User: The target is a DUF104 domain-containing protein from a Thermoprotei archaeon.

Target sequence: MYKAEDVVRVIAYIPPGHHHTRVLIEFRDGGKIVLQQTVVDGIIRAYANVALHPQRKAVELVMRNLSKREKKEGFSKHQLLETAKSEEDILREVAEIYSE

Starting minibinder: SSEIRLVLEFDTGPGRRLIIVIIVTDGTPRIIVVPEGPPSNDRDYLDGRVILFEIIIVLLRRTDPRAARRLRRVADEFIRENGLRRIRVRLRRR

Predicted complex (target, then binder):
């Protein structure tokens, strides 16, 4: 578990030979997280889904195996996809994270 | 195995915020998005580039405050030029 105090460096960059921005977050112990453009795009899509559907209270996006239909339709395994998890279960996990 | 959690709280207006939880397990991301407060219309939609700027600024503020101030100016100019809404981000300690 990392805290904000553990962040020692943040770099925004476009890797050589690539066209999309990545954000590297480095922690005190050498731990790293990379936010790719698909993560940012996923956040935008999840927010739009909740904002356009006022009865929806939470959305979870995951990296998961593509269905045969999704593969046929050209979806990428790097694309974040909405889970079937209930809003109640999503909100319960968020509440647990806040109580830690 | 490793797991990293980041909780980001975006101040989206009076009595409103947007919670984004980013969970990375062995390099694989999972994202949770939770709006709080009264419902809003689609004009409150956050641009992903604004979200990225705000995340970087809030994280840089501790480690390189001069770079954070420079990036704040760049981000504000970008927001203004594109008619976008400015937000505030708070990184929750965990």
């Amino acid at each position: 578990m990392y805290k904000a105090e553990d962040v020692v460096r943040v770099i925004a960059y476009i890797p050589p030979g690539h066209h999309h921005t990545r954000v590297l977050i480095e922690f005190r112990d050498g731990g790293k997280i990379v936010l790719q453009q698909t993560v940012v795009d996923g956040i935008i899509r999840a927010y739009a889904n909740v904002a356009l559907h006022p009865q929806r209270k939470a959305v979870e996006l995951v990296m998961r195996n593509l269905s045969k239909r999704e593969k046929k339709e050209g979806f990428s395994k790097h694309q974040l996809l909405e889970t079937a998890k209930s809003e109640e279960d999503i909100l319960r996990e968020v509440a647990e994270i806040y109580s830690e | 195995s490793s797991e990293i959690r980041l909780v980001l709280e975006f101040d989206t207006g009076p009595g409103r915020r947007l919670i984004i939880v980013i969970i990375v397990t062995d390099g694989t991301p999972r994202i949770i998005v939770v709006p709080e407060g009264p419902p809003s219309n689609d004009r409150d939609y956050l641009d992903g580039r604004v979200i990225l700027f705000e995340i970087i600024i809030v994280l840089l503020r501790r480690t390189d405050p001069r770079a954070a101030r420079r990036l704040r100016r760049v981000a504000d100019e970008f927001i203004r030029e594109n008619g976008l809404r400015r937000i505030r981000v708070r990184l929750r300690r965990r």

Model: Every structure and outcome here is a computational prediction about the interface, not a measurement.

User: The first trial is Y to D at position 45, in a binder loop where tyrosine touches target A48. Is predicted affinity enhanced over the parent sequence?

Model: No, it is comparable, so the parent sequence stays. Aspartate finds no steady partner, and binder I20 loses target I43. The tyrosine contact seems dispensable.

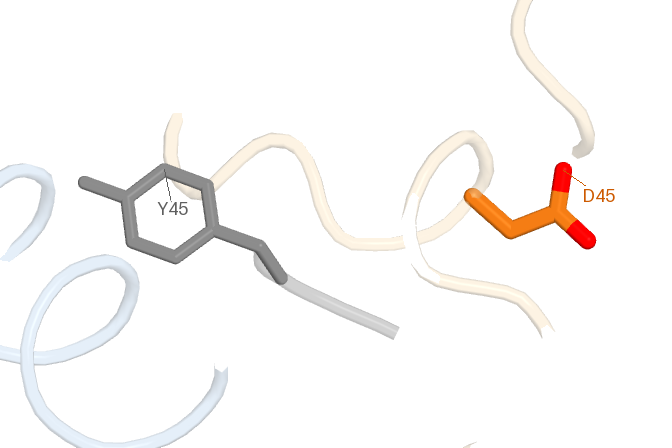
Y to D at position 45, old binder overlaid on the new pose, with the old side chain gray, the new orange, and no target residues (otherwise blue) near enough to draw. Each close-up shows one of several predicted models, with close polar atoms joined by dashes; the description keeps to bonds found in a majority of the models.

User: Next come R to M at position 30 and R to S at position 93. Binder strand residue R30 forms salt bridges with target E60 and E93, while loop residue R93 grazes target E5. Tighter or looser predicted binding?

Model: Looser, with no reliable pose. Methionine cannot form those salt bridges, a plausible cause, though either mutation could be responsible.

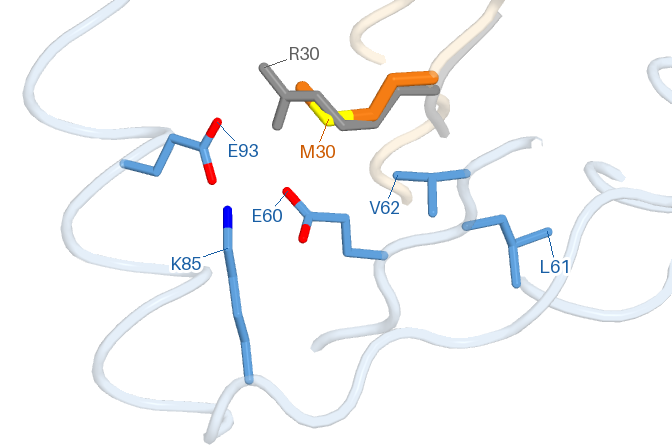
R to M at position 30, with target E60, K85 and E93.

User: Take V to M at position 24 and I to K at position 31. These strand residues touch target I33 and target V39, I43 and L80, respectively. Is the pair expected to enhance or reduce affinity?

Model: It is expected to reduce it, and the binder's placement is uncertain. Burying lysine's charge among hydrophobic residues is probably costly, and methionine may add crowding.

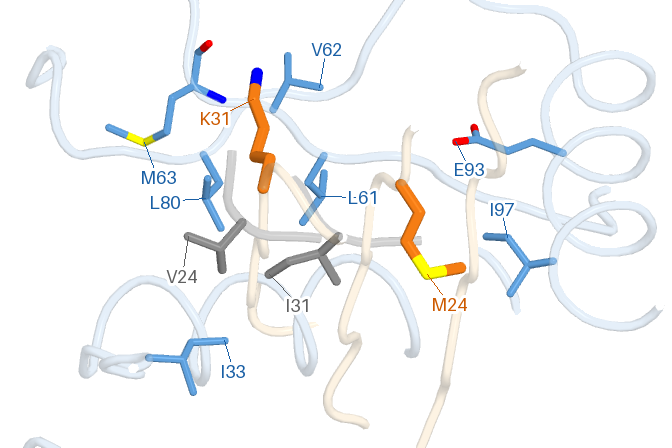
V to M at position 24 and I to K at position 31, overlaid on the earlier pose, with target I33, L61 and L80.

User: Say we introduce S to P at position 40, a loop site without a steady target contact. Gain, loss, or no real change in modelled binding?

Model: Gain, and this becomes the parent sequence. Proline rests against target Y47 and A51, while binder R62 gains target A4 and binder P29 loses target V39. The ring probably supplies nonpolar surface and stiffens the loop.

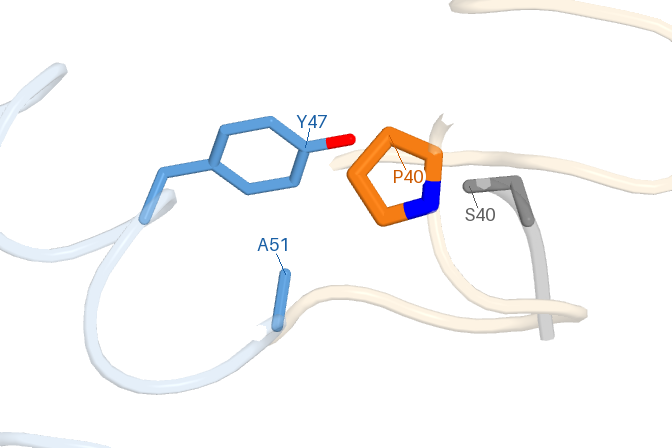
S to P at position 40, with target Y47 and A51.

User: Binder strand residue V21 only brushes target I97. Would V to S at position 21 disrupt predicted binding?

Model: Yes, severely, leaving no dependable pose. So slight a contact doesn't explain that. Valine may support the binder's own sheet better than small, polar serine.

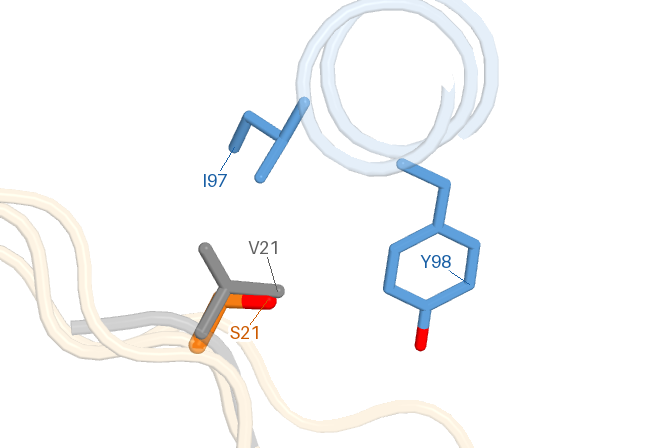
V to S at position 21, with target I97 and Y98.

User: Consider I to L at position 4 and P to S at position 29, both in strands. Isoleucine touches target Y2, F27 and I33, and proline meets target M63, with a backbone hydrogen bond. Is the predicted effect enhancing, neutral or detrimental?

Model: Strongly detrimental, with no clear binding arrangement. Isoleucine's branching or proline's rigidity may matter, but the trial cannot separate them.

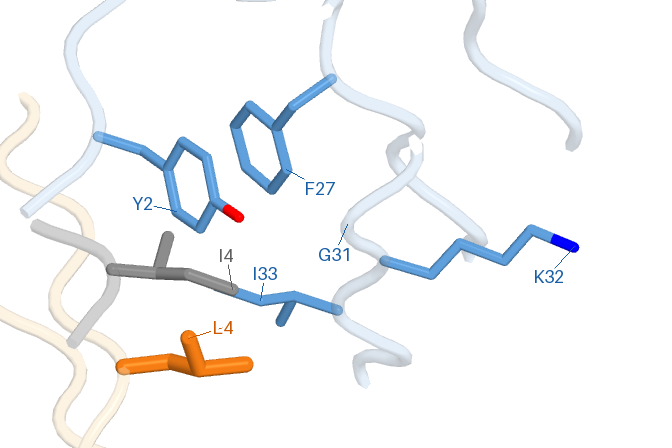
I to L at position 4, with target Y2, F27 and I33.

User: R to M at position 16 replaces a strand residue that skims target Y47. Does computed affinity improve on the parent sequence?

Model: No, it diminishes, and the pose is uncertain. The marginal contact offers little explanation.

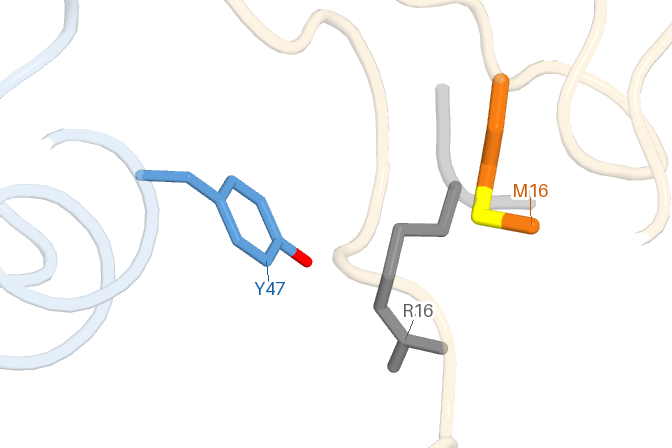
R to M at position 16, overlaid on the earlier pose, with target Y47.

User: Now L to F at position 18 and P to E at position 40. The strand leucine touches target Y47, and the loop proline target Y47 and A51. Is binding predicted to tighten or loosen?

Model: To loosen. Phenylalanine keeps target Y47 and adds V50, but glutamate has no stable partner. The pose shifts, and binder V33 and L46 leave target Y47. Losing proline is a likely cause, given its earlier benefit.

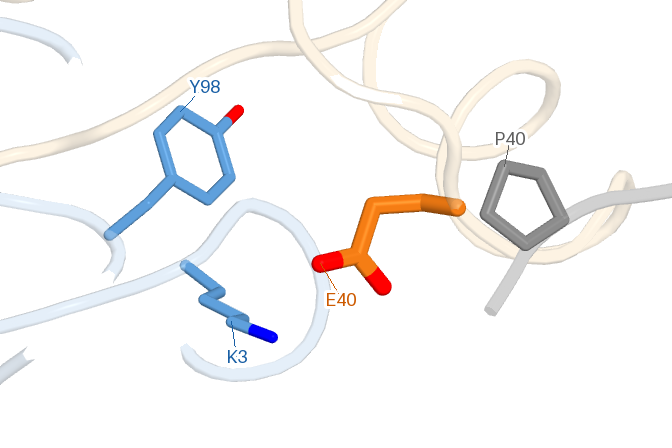
P to E at position 40, old binder overlaid on the new pose, with target K3 and Y98.

User: Binder strand residue V7 lies against target Y98. Is V to H at position 7 expected to be affinity-enhancing or affinity-reducing?

Model: Expected to be sharply reducing, with no trustworthy pose. Larger, more polar histidine probably fits poorly beside that aromatic ring.

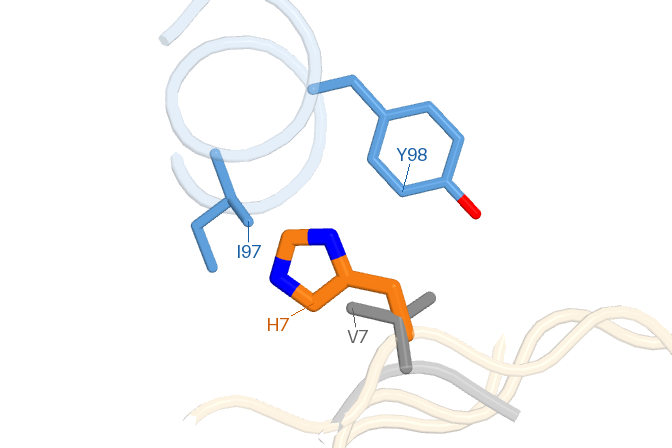
V to H at position 7, with target I97 and Y98.

User: Suppose the binder helix gets L to F at position 52 and R to L at position 62. The old leucine touches target V23 and V40, and the arginine target A4 and E5. Predicted gain, loss or no real change?

Model: A large gain, and both join the parent sequence. Phenylalanine keeps leucine's partners and adds target T21, L35, Q36 and Q37. Binder L62 sits against target A4 and V7. Fuller nonpolar packing probably helps, though neither mutation can take sole credit.

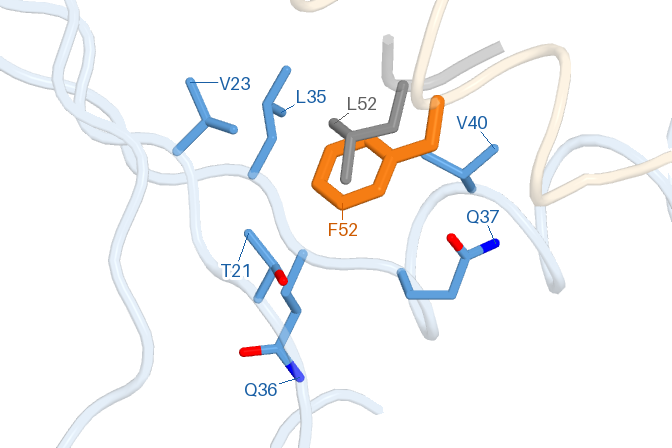
L to F at position 52, with target T21, V23, L35, Q36, Q37 and V40.

User: Binder strand residue R17 has no steady target partner, while helix residue I51 touches target V40 and I44. Would R to T at position 17 with I to V at position 51 disrupt modelled binding?

Model: No, predicted binding improves greatly, and both carry forward. Threonine still lacks a partner, valine keeps the same two, and binder R93 gains a backbone hydrogen bond with target E5. These contacts hardly explain so large an effect; threonine's preference for strands may contribute.

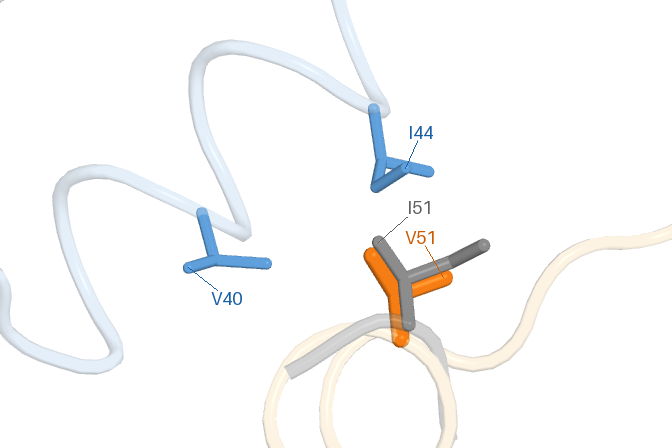
I to V at position 51, with target V40 and I44.

User: Classify the predicted effect of I to Q at position 4 with I to G at position 31. The first isoleucine now touches target Y2, F27, G31, K32 and I33, and the second target I43 and L80.

Model: Highly detrimental. The pose shifts, glutamine retains only target I33, and glycine keeps just the backbone hydrogen bond to target L61. Backbone pairing apparently cannot make up for lost hydrophobic packing.

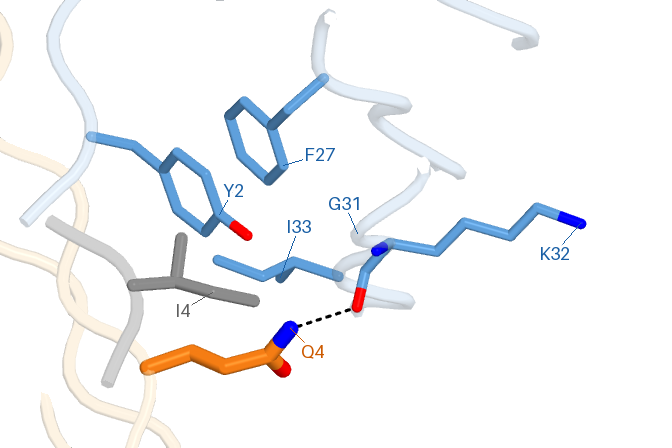
I to Q at position 4, with target Y2, F27 and I33.

User: Try I to L at position 31, beside target I43 and L80, with R to V at position 92, where the loop arginine leans on target Y98. Is predicted affinity enhanced?

Model: No, it is greatly diminished. Leucine keeps isoleucine's contacts and adds target V39, while valine scarcely reaches target Y98. That weakened contact or leucine's different shape could be responsible.

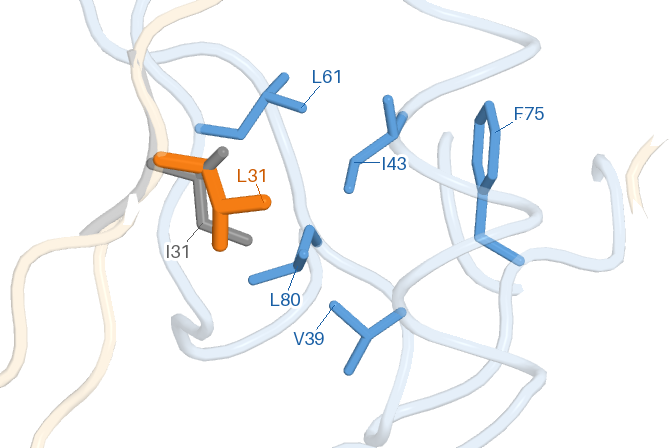
I to L at position 31, with target V39, I43 and L80.

User: What about R to H at position 5 and F to R at position 52? The strand arginine touches target M1 and I97 and forms a salt bridge with target E100; phenylalanine fills the patch around target V23. Tighter or looser in the prediction?

Model: Much looser. Histidine keeps the packing but trades the salt bridge for a hydrogen bond, and binder R52 touches only target V40. Both lost charge pairing and a charge in a partly hydrophobic patch could hurt.

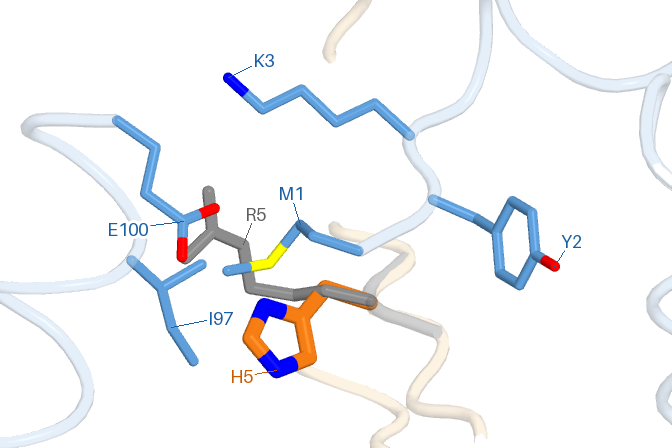
R to H at position 5, with target M1, I97 and E100.

User: Two strand mutations are L to V at position 6 and I to K at position 23. Leucine touches target A4, F27 and I33, while isoleucine grazes target E93. Should we expect higher or lower affinity?

Model: Lower is expected. Lysine forms salt bridges with target E60 and E93 but sits near positively charged target K85, and valine retains only target F27. Lost packing and repulsion may outweigh the new bridges.

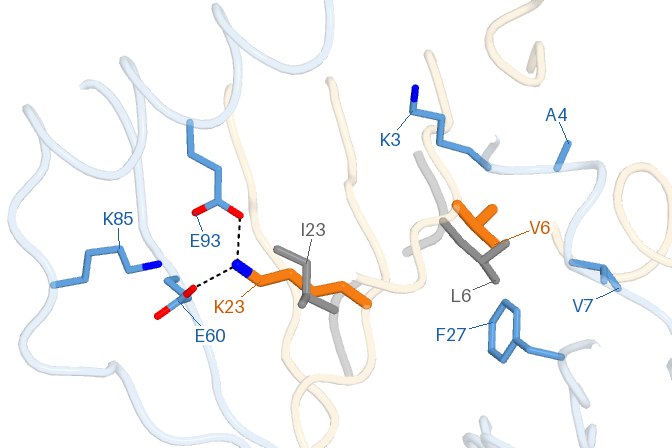
L to V at position 6 and I to K at position 23, with target A4, F27, E60, K85 and E93.

User: Say we make F to V at position 52 alone, where the ring spans target T21, V23, L35, Q36, Q37 and V40. Does computed binding gain, lose or hold?

Model: It loses heavily. Valine reaches only target V40, so it is probably too short for this site, and it also suits helices less well.

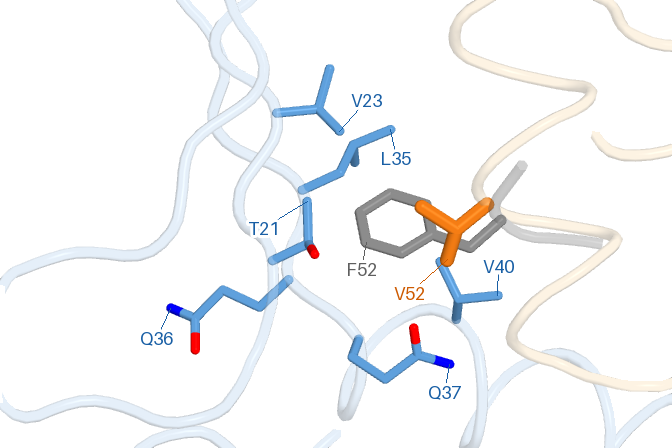
F to V at position 52, with target V23, L35 and V40.

User: Would P to I at position 29 with F to L at position 52 disrupt predicted binding? Proline now just brushes target V62 and M63, and phenylalanine covers that same broad patch.

Model: No, predicted binding looks undisturbed, and the parent sequence stays. Isoleucine meets target M63 and makes a backbone hydrogen bond with it, while leucine touches target T21, Q37 and V40. Leucine may be large enough, or isoleucine may offset a loss.

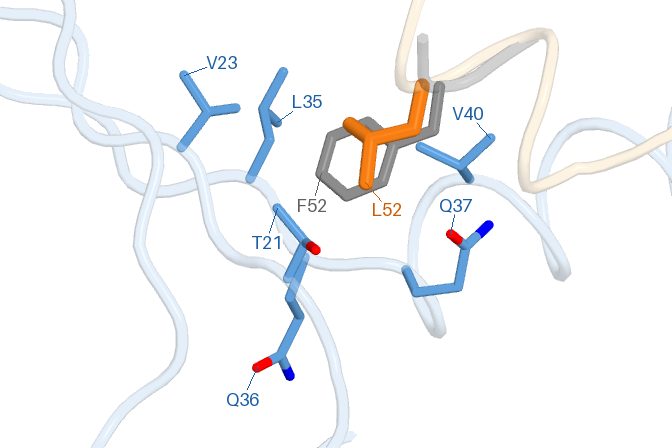
F to L at position 52, with target T21, Q37 and V40.

User: Binder strand residue E9 hydrogen-bonds to target Y98, and binder R30 pairs with target E60 and E93. Is E to R at position 9 with R to G at position 30 predicted to be enhancing, neutral or detrimental?

Model: Very detrimental, and no convincing pose emerges. Either polar interaction may matter, and flexible glycine could also destabilize the strand.

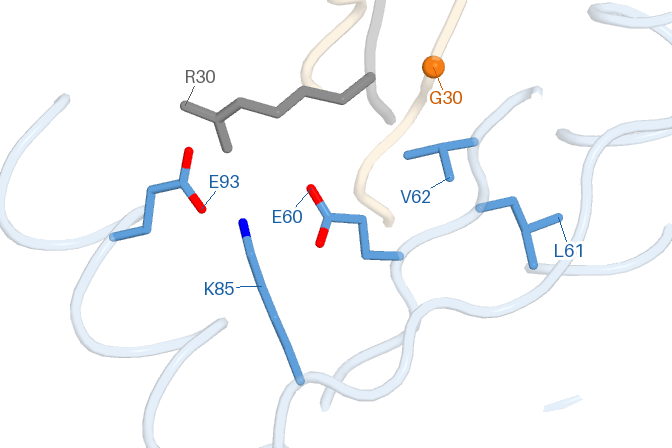
R to G at position 30, with target E60, K85 and E93.

User: In the binder's tail, R92 rests on target Y98, and R94 lightly touches target K3 and E5. Does R to L at position 92 with R to H at position 94 raise predicted affinity?

Model: No, it falls steeply. Both new residues touch target Y98, and histidine makes a backbone hydrogen bond to target K3, while binder E3 and I4 lose packing against target M1 and G31. The contacts don't readily explain the drop; removing two positive charges might.

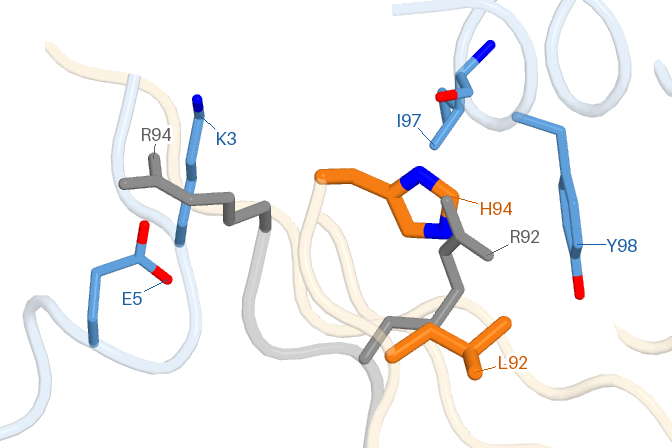
R to L at position 92 and R to H at position 94, with target K3, E5 and Y98.

User: Which design is best overall?

Model: The one combining R to T at position 17, S to P at position 40, I to V at position 51, L to F at position 52 and R to L at position 62. It is predicted to bind far better than the start, with a confidently modelled interface.

Final sequence: SSEIRLVLEFDTGPGRTLIIVIIVTDGTPRIIVVPEGPPPNDRDYLDGRVVFFEIIIVLLRLTDPRAARRLRRVADEFIRENGLRRIRVRLRRR

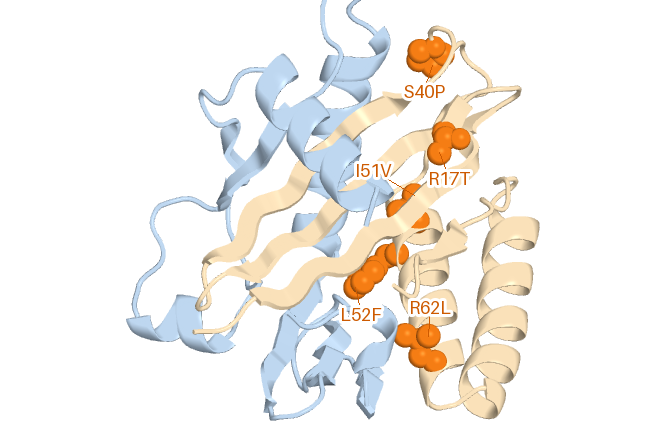
The final complex, target pale blue and binder pale orange, with side chains that differ from the start as orange spheres.

User: What does this target want from a binder?

Model: The predictions favor hydrophobic strands: binder I4 and L6 against target F27 and I33, binder V7 against target Y98, and binder I31 against target I43 and L80. Backbone hydrogen bonds to target Y2, E5, V59 and L61 accompany that packing. They also favor proline at binder position 40 and a nonpolar helix face, with valine at 51, a bulky residue such as phenylalanine at 52, and leucine at 62.

The favored design pairs binder R5 with target E100, binder R30 with target E60 and E93, and binder E9 and R92 with target Y98, though these positions change only in paired mutations.

The clearest things to avoid, each predicted to weaken binding alone, are histidine at binder position 7, methionine at 16, serine at 21 and valine at 52. Paired trials also argue against charge or glycine at 31, and against assuming that leucine can stand in for isoleucine.